# A nanobody against a helical face of a Thiomonas DUF721 protein

The target is a DUF721 domain-containing protein from Thiomonas, and the sequence used here may be just one domain of it.

Target sequence: MRAINSHARNDRFSLLLHREAAGAVARDEALLVRAEAILRSWKQSNGINACRDWDEWLSLIARGPSVVVQVMVSEDEYATRLRQSSPFSVLVPPRKRWALLKEAKHEQGAA

Starting nanobody (VHH): QVQLVESGGGLVQAGDSLRLACAASGITDGIVAMGWFRQAPGKEREYIARIMVKEGSTYYADSVKGRYTISRDNAKNTAYLQMNSLKPEDTANYYCAAFDVDRRGRRVSYSTYWGQGTQVTVSS

Predicted structure:
Amino acid sequence: MRAINSHARNDRFSLLLHREAAGAVARDEALLVRAEAILRSWKQSNGINACRDWDEWLSLIARGPSVVVQVMVSEDEYATRLRQSSPFSVLVPPRKRWALLKEAKHEQGAA
Amino acid sequence: QVQLVESGGGLVQAGDSLRLACAASGITDGIVAMGWFRQAPGKEREYIARIMVKEGSTYYADSVKGRYTISRDNAKNTAYLQMNSLKPEDTANYYCAAFDVDRRGRRVSYSTYWGQGTQVTVSS
Repeated sequence: MRAINSHARNDRFSLLLHREAAGAVARDEALLVRAEAILRSWKQSNGINACRDWDEWLSLIARGPSVVVQVMVSEDEYATRLRQSSPFSVLVPPRKRWALLKEAKHEQGAA
Repeated sequence: QVQLVESGGGLVQAGDSLRLACAASGITDGIVAMGWFRQAPGKEREYIARIMVKEGSTYYADSVKGRYTISRDNAKNTAYLQMNSLKPEDTANYYCAAFDVDRRGRRVSYSTYWGQGTQVTVSS
């Protein structure tokens, strides 16, 4: 039996989550302003310990909805890193989050 | 806990200007951003502008950039949308939104409040 690569599974789960969130944002762009509010609240709460990727997300949001959605669903290394600090993952309801986690595990198990 | 009332809509001709106002009342000290959205008949709601309360920074959609200006009067908890060089394509119901971060409970809560909308009609 092969070892399951937990980094690949986590990256896949994060991508699936962001595909769901990107669909929500495309249907309701007010969620971008809410995501911006979340990021700024995180920065305020964390002070000097704030994650620098939060500023990168703020920069992307300032460029508009299309750029943000493109990064959310991109499979490159840049997007994969940014999804680890994303304000958009919290927008996915718990039931959907659980279903997407199971999907990510099933896909890895097929390998 | 936040109520929003939009005003300033109406019927105007192409090339005219209008100024919309959105007055926030209730528990407003958690509002961190205010924004304007619009929805034309048969279309999805469009995000057009927002202003951050503390930073004062603004965002505009490409469809309105250069023609619209969002501003805020902090003392009145009121956001304004100055709309210049109006086109028939700008005809829509305009909605204000306020984005709230509530820290008074044991955890941080994020809420969005909406006004009922104000109609802008631009005739050719």

Numbering runs sequentially along each chain, without an antibody scheme. The site is mainly helical: target Ala30, Val33, Ala37 and Ile38 form a nonpolar strip, bordered by Asp28, Glu29, Arg34, Glu36, Arg40 and Ser41, with Gly64 nearby. All structures and changes in binding are computed, and none has been confirmed by measurement. Each step modifies the parent sequence, meaning the best design so far, and is compared with it.

## The nonpolar strip and its polar borders

Step 1 makes Glu55Gln, Ser57Arg and Phe99Asn, a variant predicted to lose much of its affinity. In the parent, CDR3 Phe99 lies against target Ala30, Val33 and Arg34, while CDR2 Glu55 forms a salt bridge with target Arg40. The variant cannot be placed reliably. Plausibly it suffers both from uncovering the strip and from putting positive charge near that arginine.

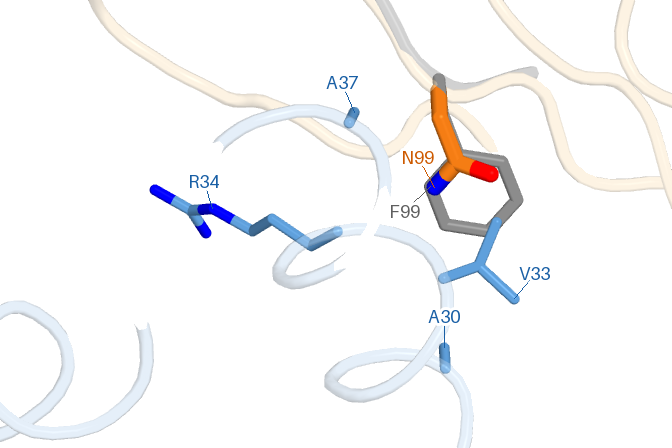
Phe99Asn laid onto the parent pose by target Ala30, Val33 and Arg34, with the old side chain gray, the new one orange and target residues blue. Each close-up shows one of several predicted models, with close polar atoms joined by dashes; the discussion ignores those that don't recur across predictions.

When Arg103Pro and Ser111Pro are modeled in step 2, the complex is strongly destabilized. Binder Arg103 normally hydrogen-bonds to target Ser41, whereas binder Ser111 has no steady partner. No dependable pose emerges, and since proline restricts the backbone, I suspect a distorted CDR3.

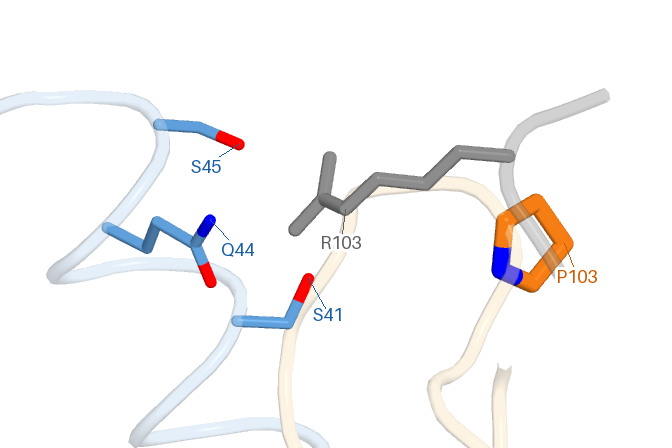
Arg103Pro laid onto the parent pose, near target Ser41, Gln44 and Ser45.

As I read the prediction for step 3, Met52His, Tyr59Glu and Val101Leu are a large loss for binding. The parent's Met52 rests on target Glu36 and Arg40, its Tyr59 on target Gly64, and its Val101 grazes the helix. Making the CDR2 positions more polar may spoil their packing, though the variant has no trustworthy pose to inspect.

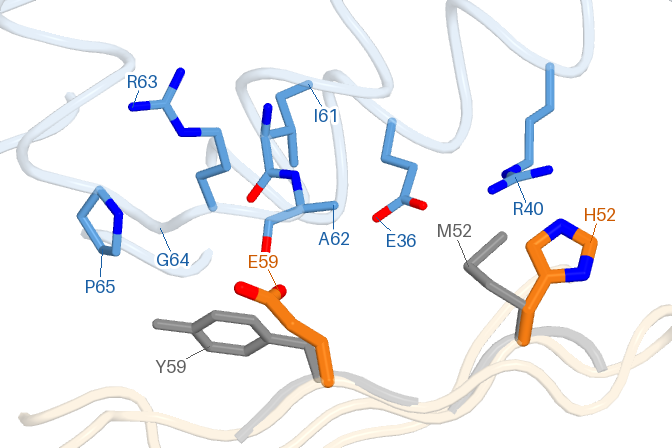
Tyr59Glu and Met52His superimposed on the parent pose, with target Glu36, Arg40 and Gly64.

Carrying Val32Asn, Tyr59Asn and Phe99Ile in step 4, the binder is expected to attach far less firmly. Its CDR1 Val32 ordinarily covers target Ala37, whose methyl group offers an amide nothing to bond with. Aromatic surface disappears at the same time, and the binder's position becomes uncertain, so I cannot apportion the damage.

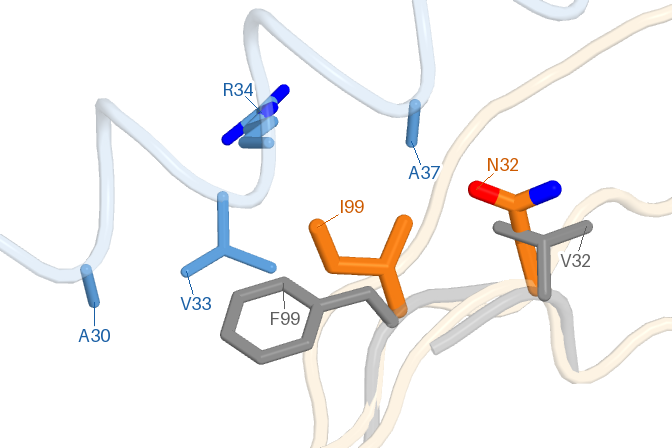
Phe99Ile and Val32Asn laid onto the parent pose, against target Ala30, Val33 and Ala37.

Under Arg50Ser, Val108Ile and Tyr110Leu in step 5, predicted affinity goes down sharply. The parent's Arg50 pairs with target Glu36, and its Tyr110 leans on target Ile38 and hydrogen-bonds to target Ser41, which its Val108 only brushes. The model finds no convincing arrangement, perhaps because the new side chains cannot reproduce those polar interactions.

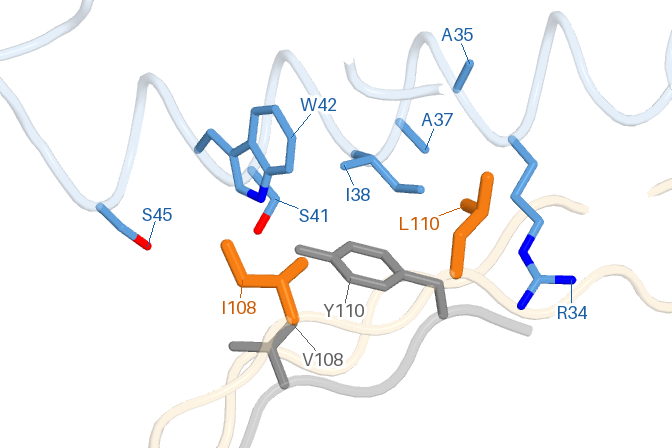
Tyr110Leu and Val108Ile overlaid on the parent pose, with target Arg34, Ile38 and Ser41.

Step 6 modifies the binder through Phe99Trp, Tyr110Phe and Thr112His, and its computed affinity falls steeply. The pose shifts. Binder Trp99 retains only target Val33, Phe110 lacks the hydroxyl to bond with target Ser41, and His112 finds no lasting contact. Framework Arg45 also loses its salt bridge to target Asp28, so even conservative aromatic exchanges can accompany changes across the interface.

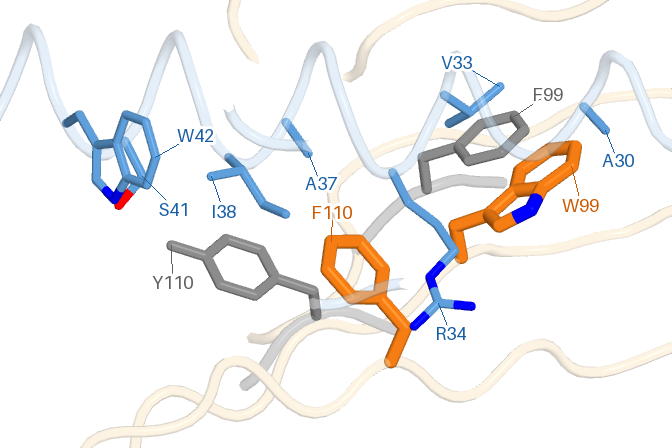
Tyr110Phe and Phe99Trp beside target Val33, Arg34, Ala37 and Ser41.

The Tyr59Ser and Tyr110Ser variant of step 7 is predicted to keep about the parent's affinity. Binder Ser59 lets go of target Gly64, but Ser110 preserves the backbone hydrogen bond with target Arg34 and adds further bonding to it. Binder Val101 settles onto target Ala37, Ile38 and Ser41, while binder Arg103 releases that serine. Gains seem to balance losses, and neither substitution is kept.

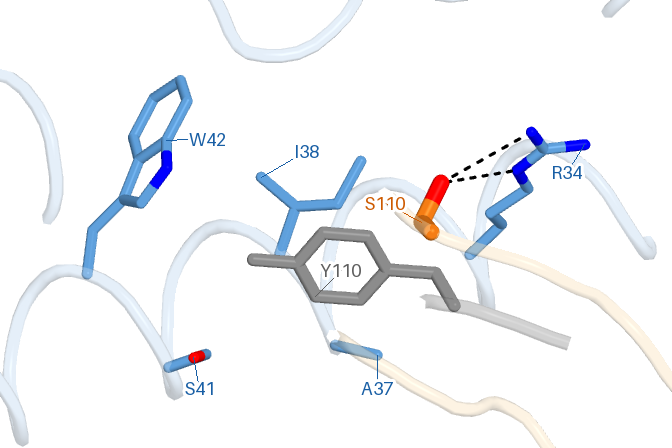
Tyr110Ser with target Arg34, Ile38 and Ser41.

## Around target Glu36, Arg40 and Gln44

Modeling Met52Ala, Arg107Ser and Val108Asp in step 8 greatly destabilizes the complex. Alanine removes most of the side chain that meets target Glu36 and Arg40, while the other substitutions make CDR3 more negative at positions with little or no target contact. Without a reliable pose, either could be responsible.

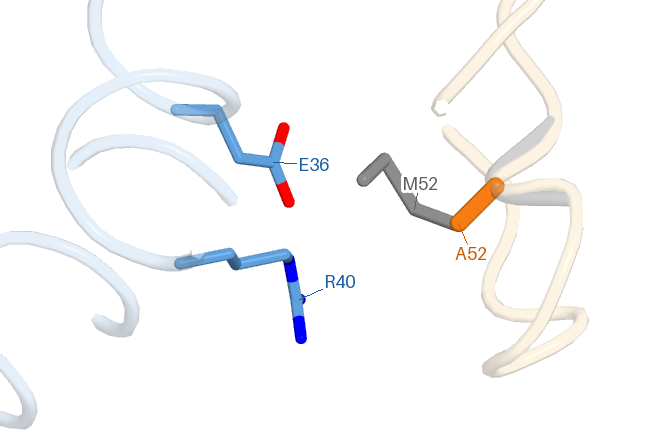
Met52Ala laid onto the parent pose, facing target Glu36 and Arg40.

In step 9, I take Arg50Gly, Glu55Lys and Tyr110Arg to be a heavy loss for predicted binding. The parent matches charges neatly, its Arg50 to target Glu36 and its Glu55 to target Arg40. Deleting one charge and reversing the other, while bringing an arginine near target Arg34, may be why no credible complex forms.

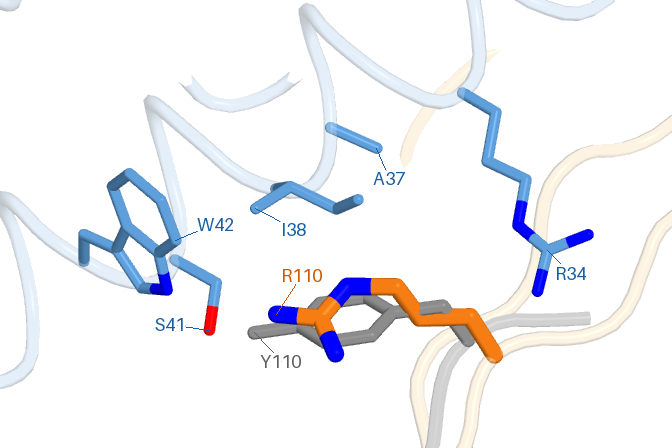
Tyr110Arg superimposed on the parent pose, near target Arg34, Ile38 and Ser41.

With Lys54Arg, Asp100Gln and Ser109Thr in step 10, the binder is expected to attach more firmly. Its Arg54 just reaches target Gln44, where the lysine has no steady contact, and binder positions 100 and 109 make no lasting contact before or after. These contacts hardly explain the gain. All three substitutions enter the parent sequence.

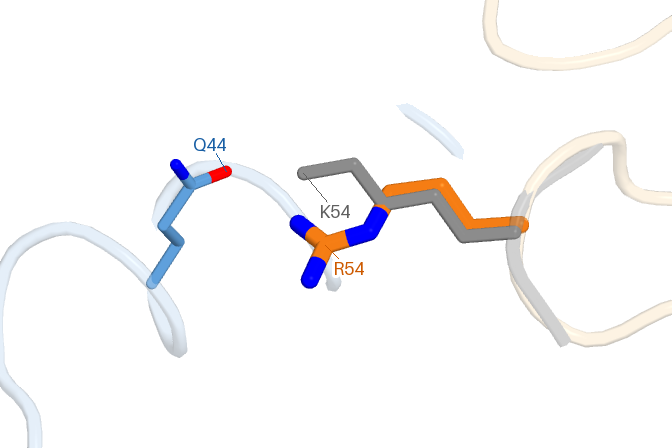
Lys54Arg beside target Gln44.

## Along the helix from target Ala30 to Ser41

Under Phe99Trp, Arg103Asn and Thr112Glu in step 11, computed affinity drops a long way. In the parent, Phe99 covers target Ala30 and Val33, Arg103 hydrogen-bonds to target Ser41 and Ser45, and Thr112 grazes target Arg34. Glutamate might suit that arginine, but the variant cannot be positioned with confidence. As in step 6, tryptophan may be too bulky for the strip.

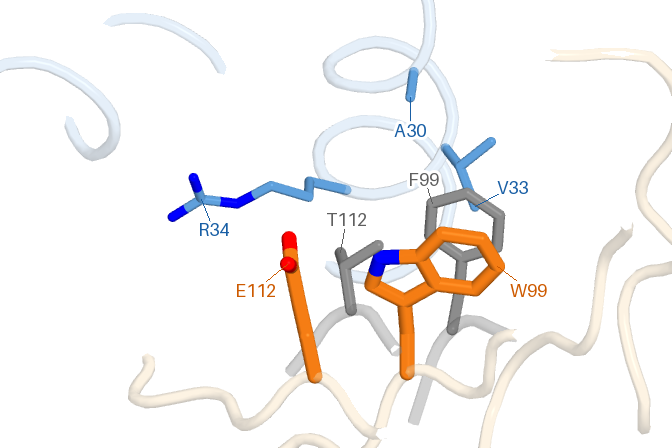
Phe99Trp and Thr112Glu with target Ala30, Val33 and Arg34.

Step 12 alters the binder through Val32Arg, Arg54His and Tyr110Trp, and its predicted affinity falls sharply. Binder Arg32 scarcely meets target Ala37, His54 loses touch with target Gln44, and Trp110 lies along the helix without bonding to target Ser41. The salt bridge from binder Glu55 to target Arg40 also goes. A long, charged side chain seems a poor partner for the target's alanine.

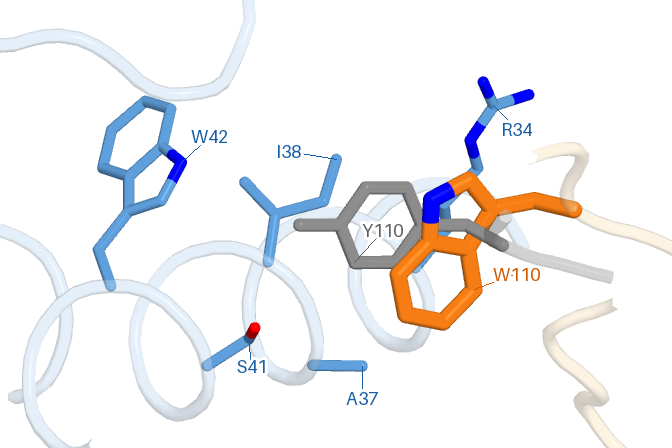
Tyr110Trp against target Arg34, Ala37, Ile38 and Ser41.

The Val32Tyr, Met52Tyr and Ser111Thr variant of step 13 is predicted to roughly match the parent's affinity. Binder Tyr32 still covers target Ala37, and Tyr52 hydrogen-bonds to target Glu36 while resting on target Arg40, against which binder Glu55 no longer packs. Binder Thr111 has no steady partner. There is apparently room for these rings but no net benefit, and the parent stays.

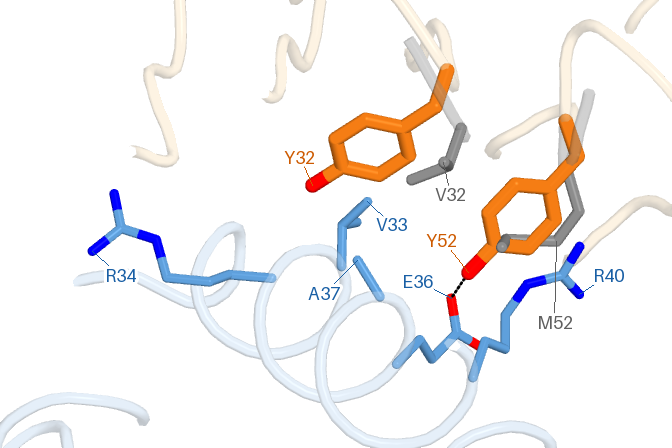
Met52Tyr and Val32Tyr with target Glu36, Ala37 and Arg40.

When Met52Ala, Arg54Ser and Thr112Asp are modeled in step 14, the complex is severely destabilized. Binder Asp112 gains a salt bridge to target Arg34, but Ala52 and Ser54 only skim the target, and binder Glu55 stops packing against target Arg40. I infer that thinning CDR2 here costs more than the new ion pair returns.

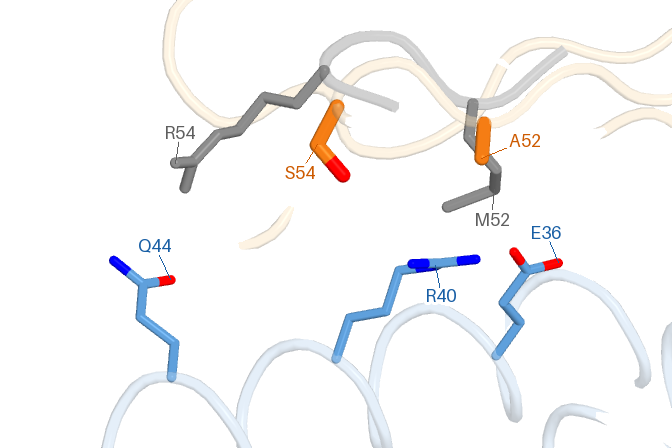
Met52Ala and Arg54Ser near target Glu36, Arg40 and Gln44.

On my reading of step 15, Ala33Ile and Thr112Asp are a predicted loss for binding. Binder Ile33 spreads over target Val33, Glu36 and Ala37, where alanine hardly reaches, and Asp112 again pairs with target Arg34. However, binder Arg50, Met52 and Glu55 each give up packing, which suggests that the isoleucine crowds its CDR2 neighbors.

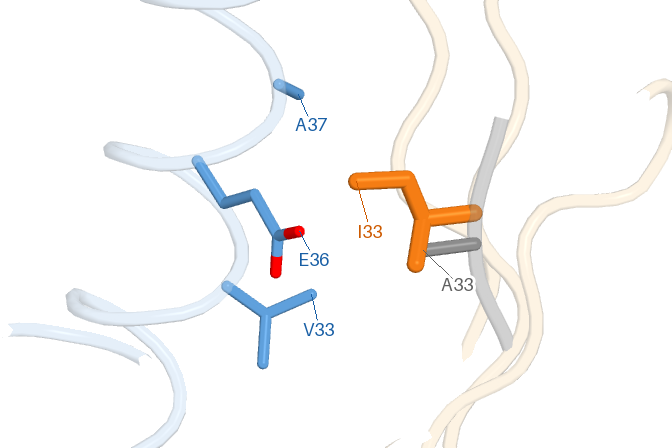
Ala33Ile facing target Val33, Glu36 and Ala37.

Carrying Ala33Ile, Met52Ala and Asp102Pro in step 16, the binder is predicted to hold on more firmly. Its Ile33 now contacts target Val33, Glu36, Ala37 and Arg40. Binder Ala52 and Ser57 also engage that arginine, and binder Arg50 moves its packing from target Val33 to Glu36.

Ala33Ile and Met52Ala have each appeared in losing variants without the other, so the smaller residue may make room for the larger. Binder Pro102 has no steady target contact but could contribute by stiffening CDR3. All three substitutions are carried forward.

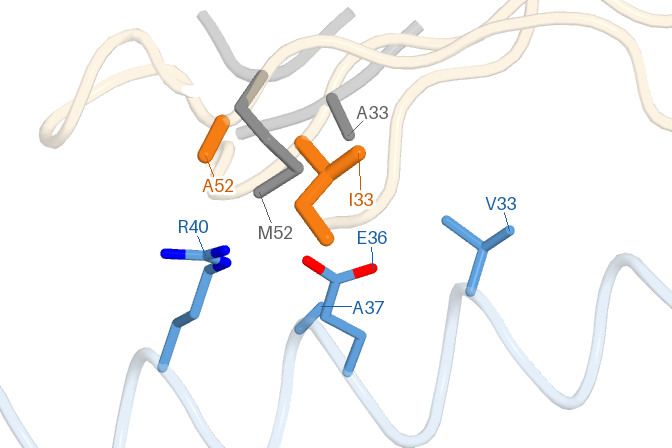
Ala33Ile and Met52Ala with target Val33, Glu36, Ala37 and Arg40.

## The flanks at target Gly64, Arg34 and Trp42

Under Tyr59Val, Tyr110Phe and Thr112Ser in step 17, modeled affinity goes down. The binder shifts, its position 59 moving from target Gly64 to Ala62 and its position 110 from target Ile38 to Arg34. Binder Ser112 fails to keep threonine's hydrogen bond to that arginine. As in step 6, which shares Tyr110Phe, the bridge between binder Arg45 and target Asp28 breaks.

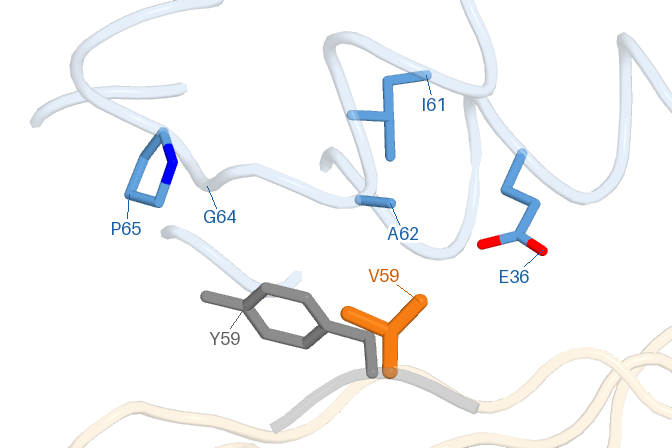
Tyr59Val near target Ala62, Gly64 and Pro65.

Step 18 changes the binder through Val53Leu and Thr112Asp, and its predicted affinity rises. Binder Asp112 replaces a hydrogen bond to target Arg34 with packing and a salt bridge, while position 53 has no steady contact either way. Binder Tyr47 also reaches target Pro65, and Val101 reaches target Ile38. Charge pairing is the natural explanation, although steps 14 and 15 show that it is not sufficient, and the leucine may help indirectly. Both substitutions join the parent sequence.

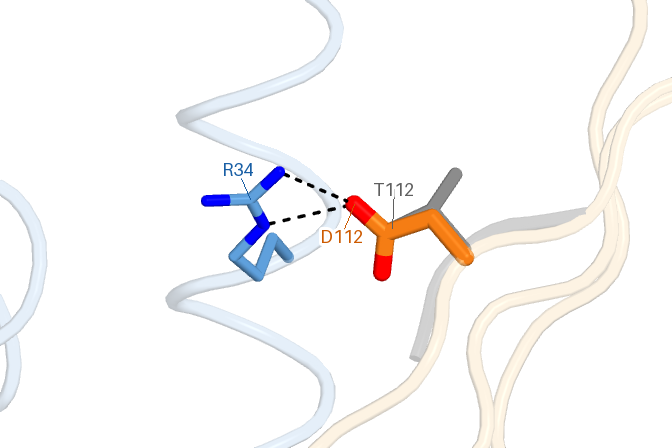
Thr112Asp beside target Arg34.

The Ala52His, Ser57Asn and Val108Tyr variant of step 19 is predicted to lose a great deal of affinity. Binder Tyr108 reaches target Trp42 and Val90, and His52 still meets target Arg40, which Asn57 no longer touches. Meanwhile binder Val32 comes away from target Ala37 and Arg40, and Tyr47 from target Pro65. New contact at the edge apparently cannot repay those losses, and the parent is retained.

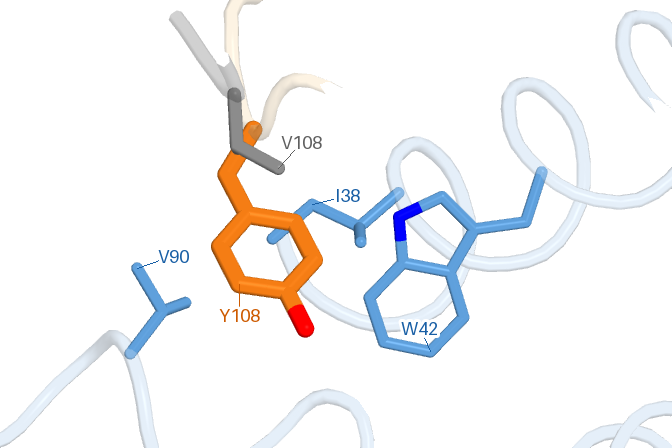
Val108Tyr with target Ile38, Trp42 and Val90.

## The interface as a whole

The best design is that of step 18, predicted to bind far better than the starting nanobody. It carries Ala33Ile, Met52Ala, Val53Leu, Lys54Arg, Asp100Gln, Asp102Pro, Ser109Thr and Thr112Asp, and its interface is modeled with confidence.

Final sequence: QVQLVESGGGLVQAGDSLRLACAASGITDGIVIMGWFRQAPGKEREYIARIALREGSTYYADSVKGRYTISRDNAKNTAYLQMNSLKPEDTANYYCAAFQVPRRGRRVTYSDYWGQGTQVTVSS

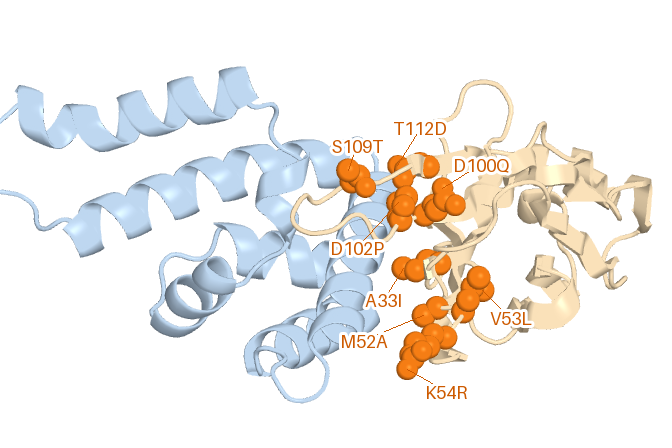
The final complex, with the target pale blue, the binder pale orange and side chains that differ from the start as orange spheres.

The predictions favor nonpolar cover for the strip of target Ala30, Val33, Ala37 and Ile38. Binder Val32, Ile33, Phe99 and Val101 supply it, helped by framework Phe37, Tyr47 and Trp114. Isoleucine at binder position 33 is favored in the company of alanine at 52. Around the strip, the preferred design matches charges: binder Arg45 to target Asp28, binder Arg50 to target Glu36, binder Glu55 to target Arg40, and binder Asp112 to target Arg34. At binder position 110, a hydroxyl seems to matter more than a ring, since only designs with tyrosine or serine hold up.

The predictions disfavor variants that replace binder Phe99, remove or reverse the charges at 50 and 55, put asparagine or arginine at 32, or trade central packing for peripheral contact. Because every step changes several residues, these preferences are inferred from combinations, and a side chain is best judged together with its neighbors.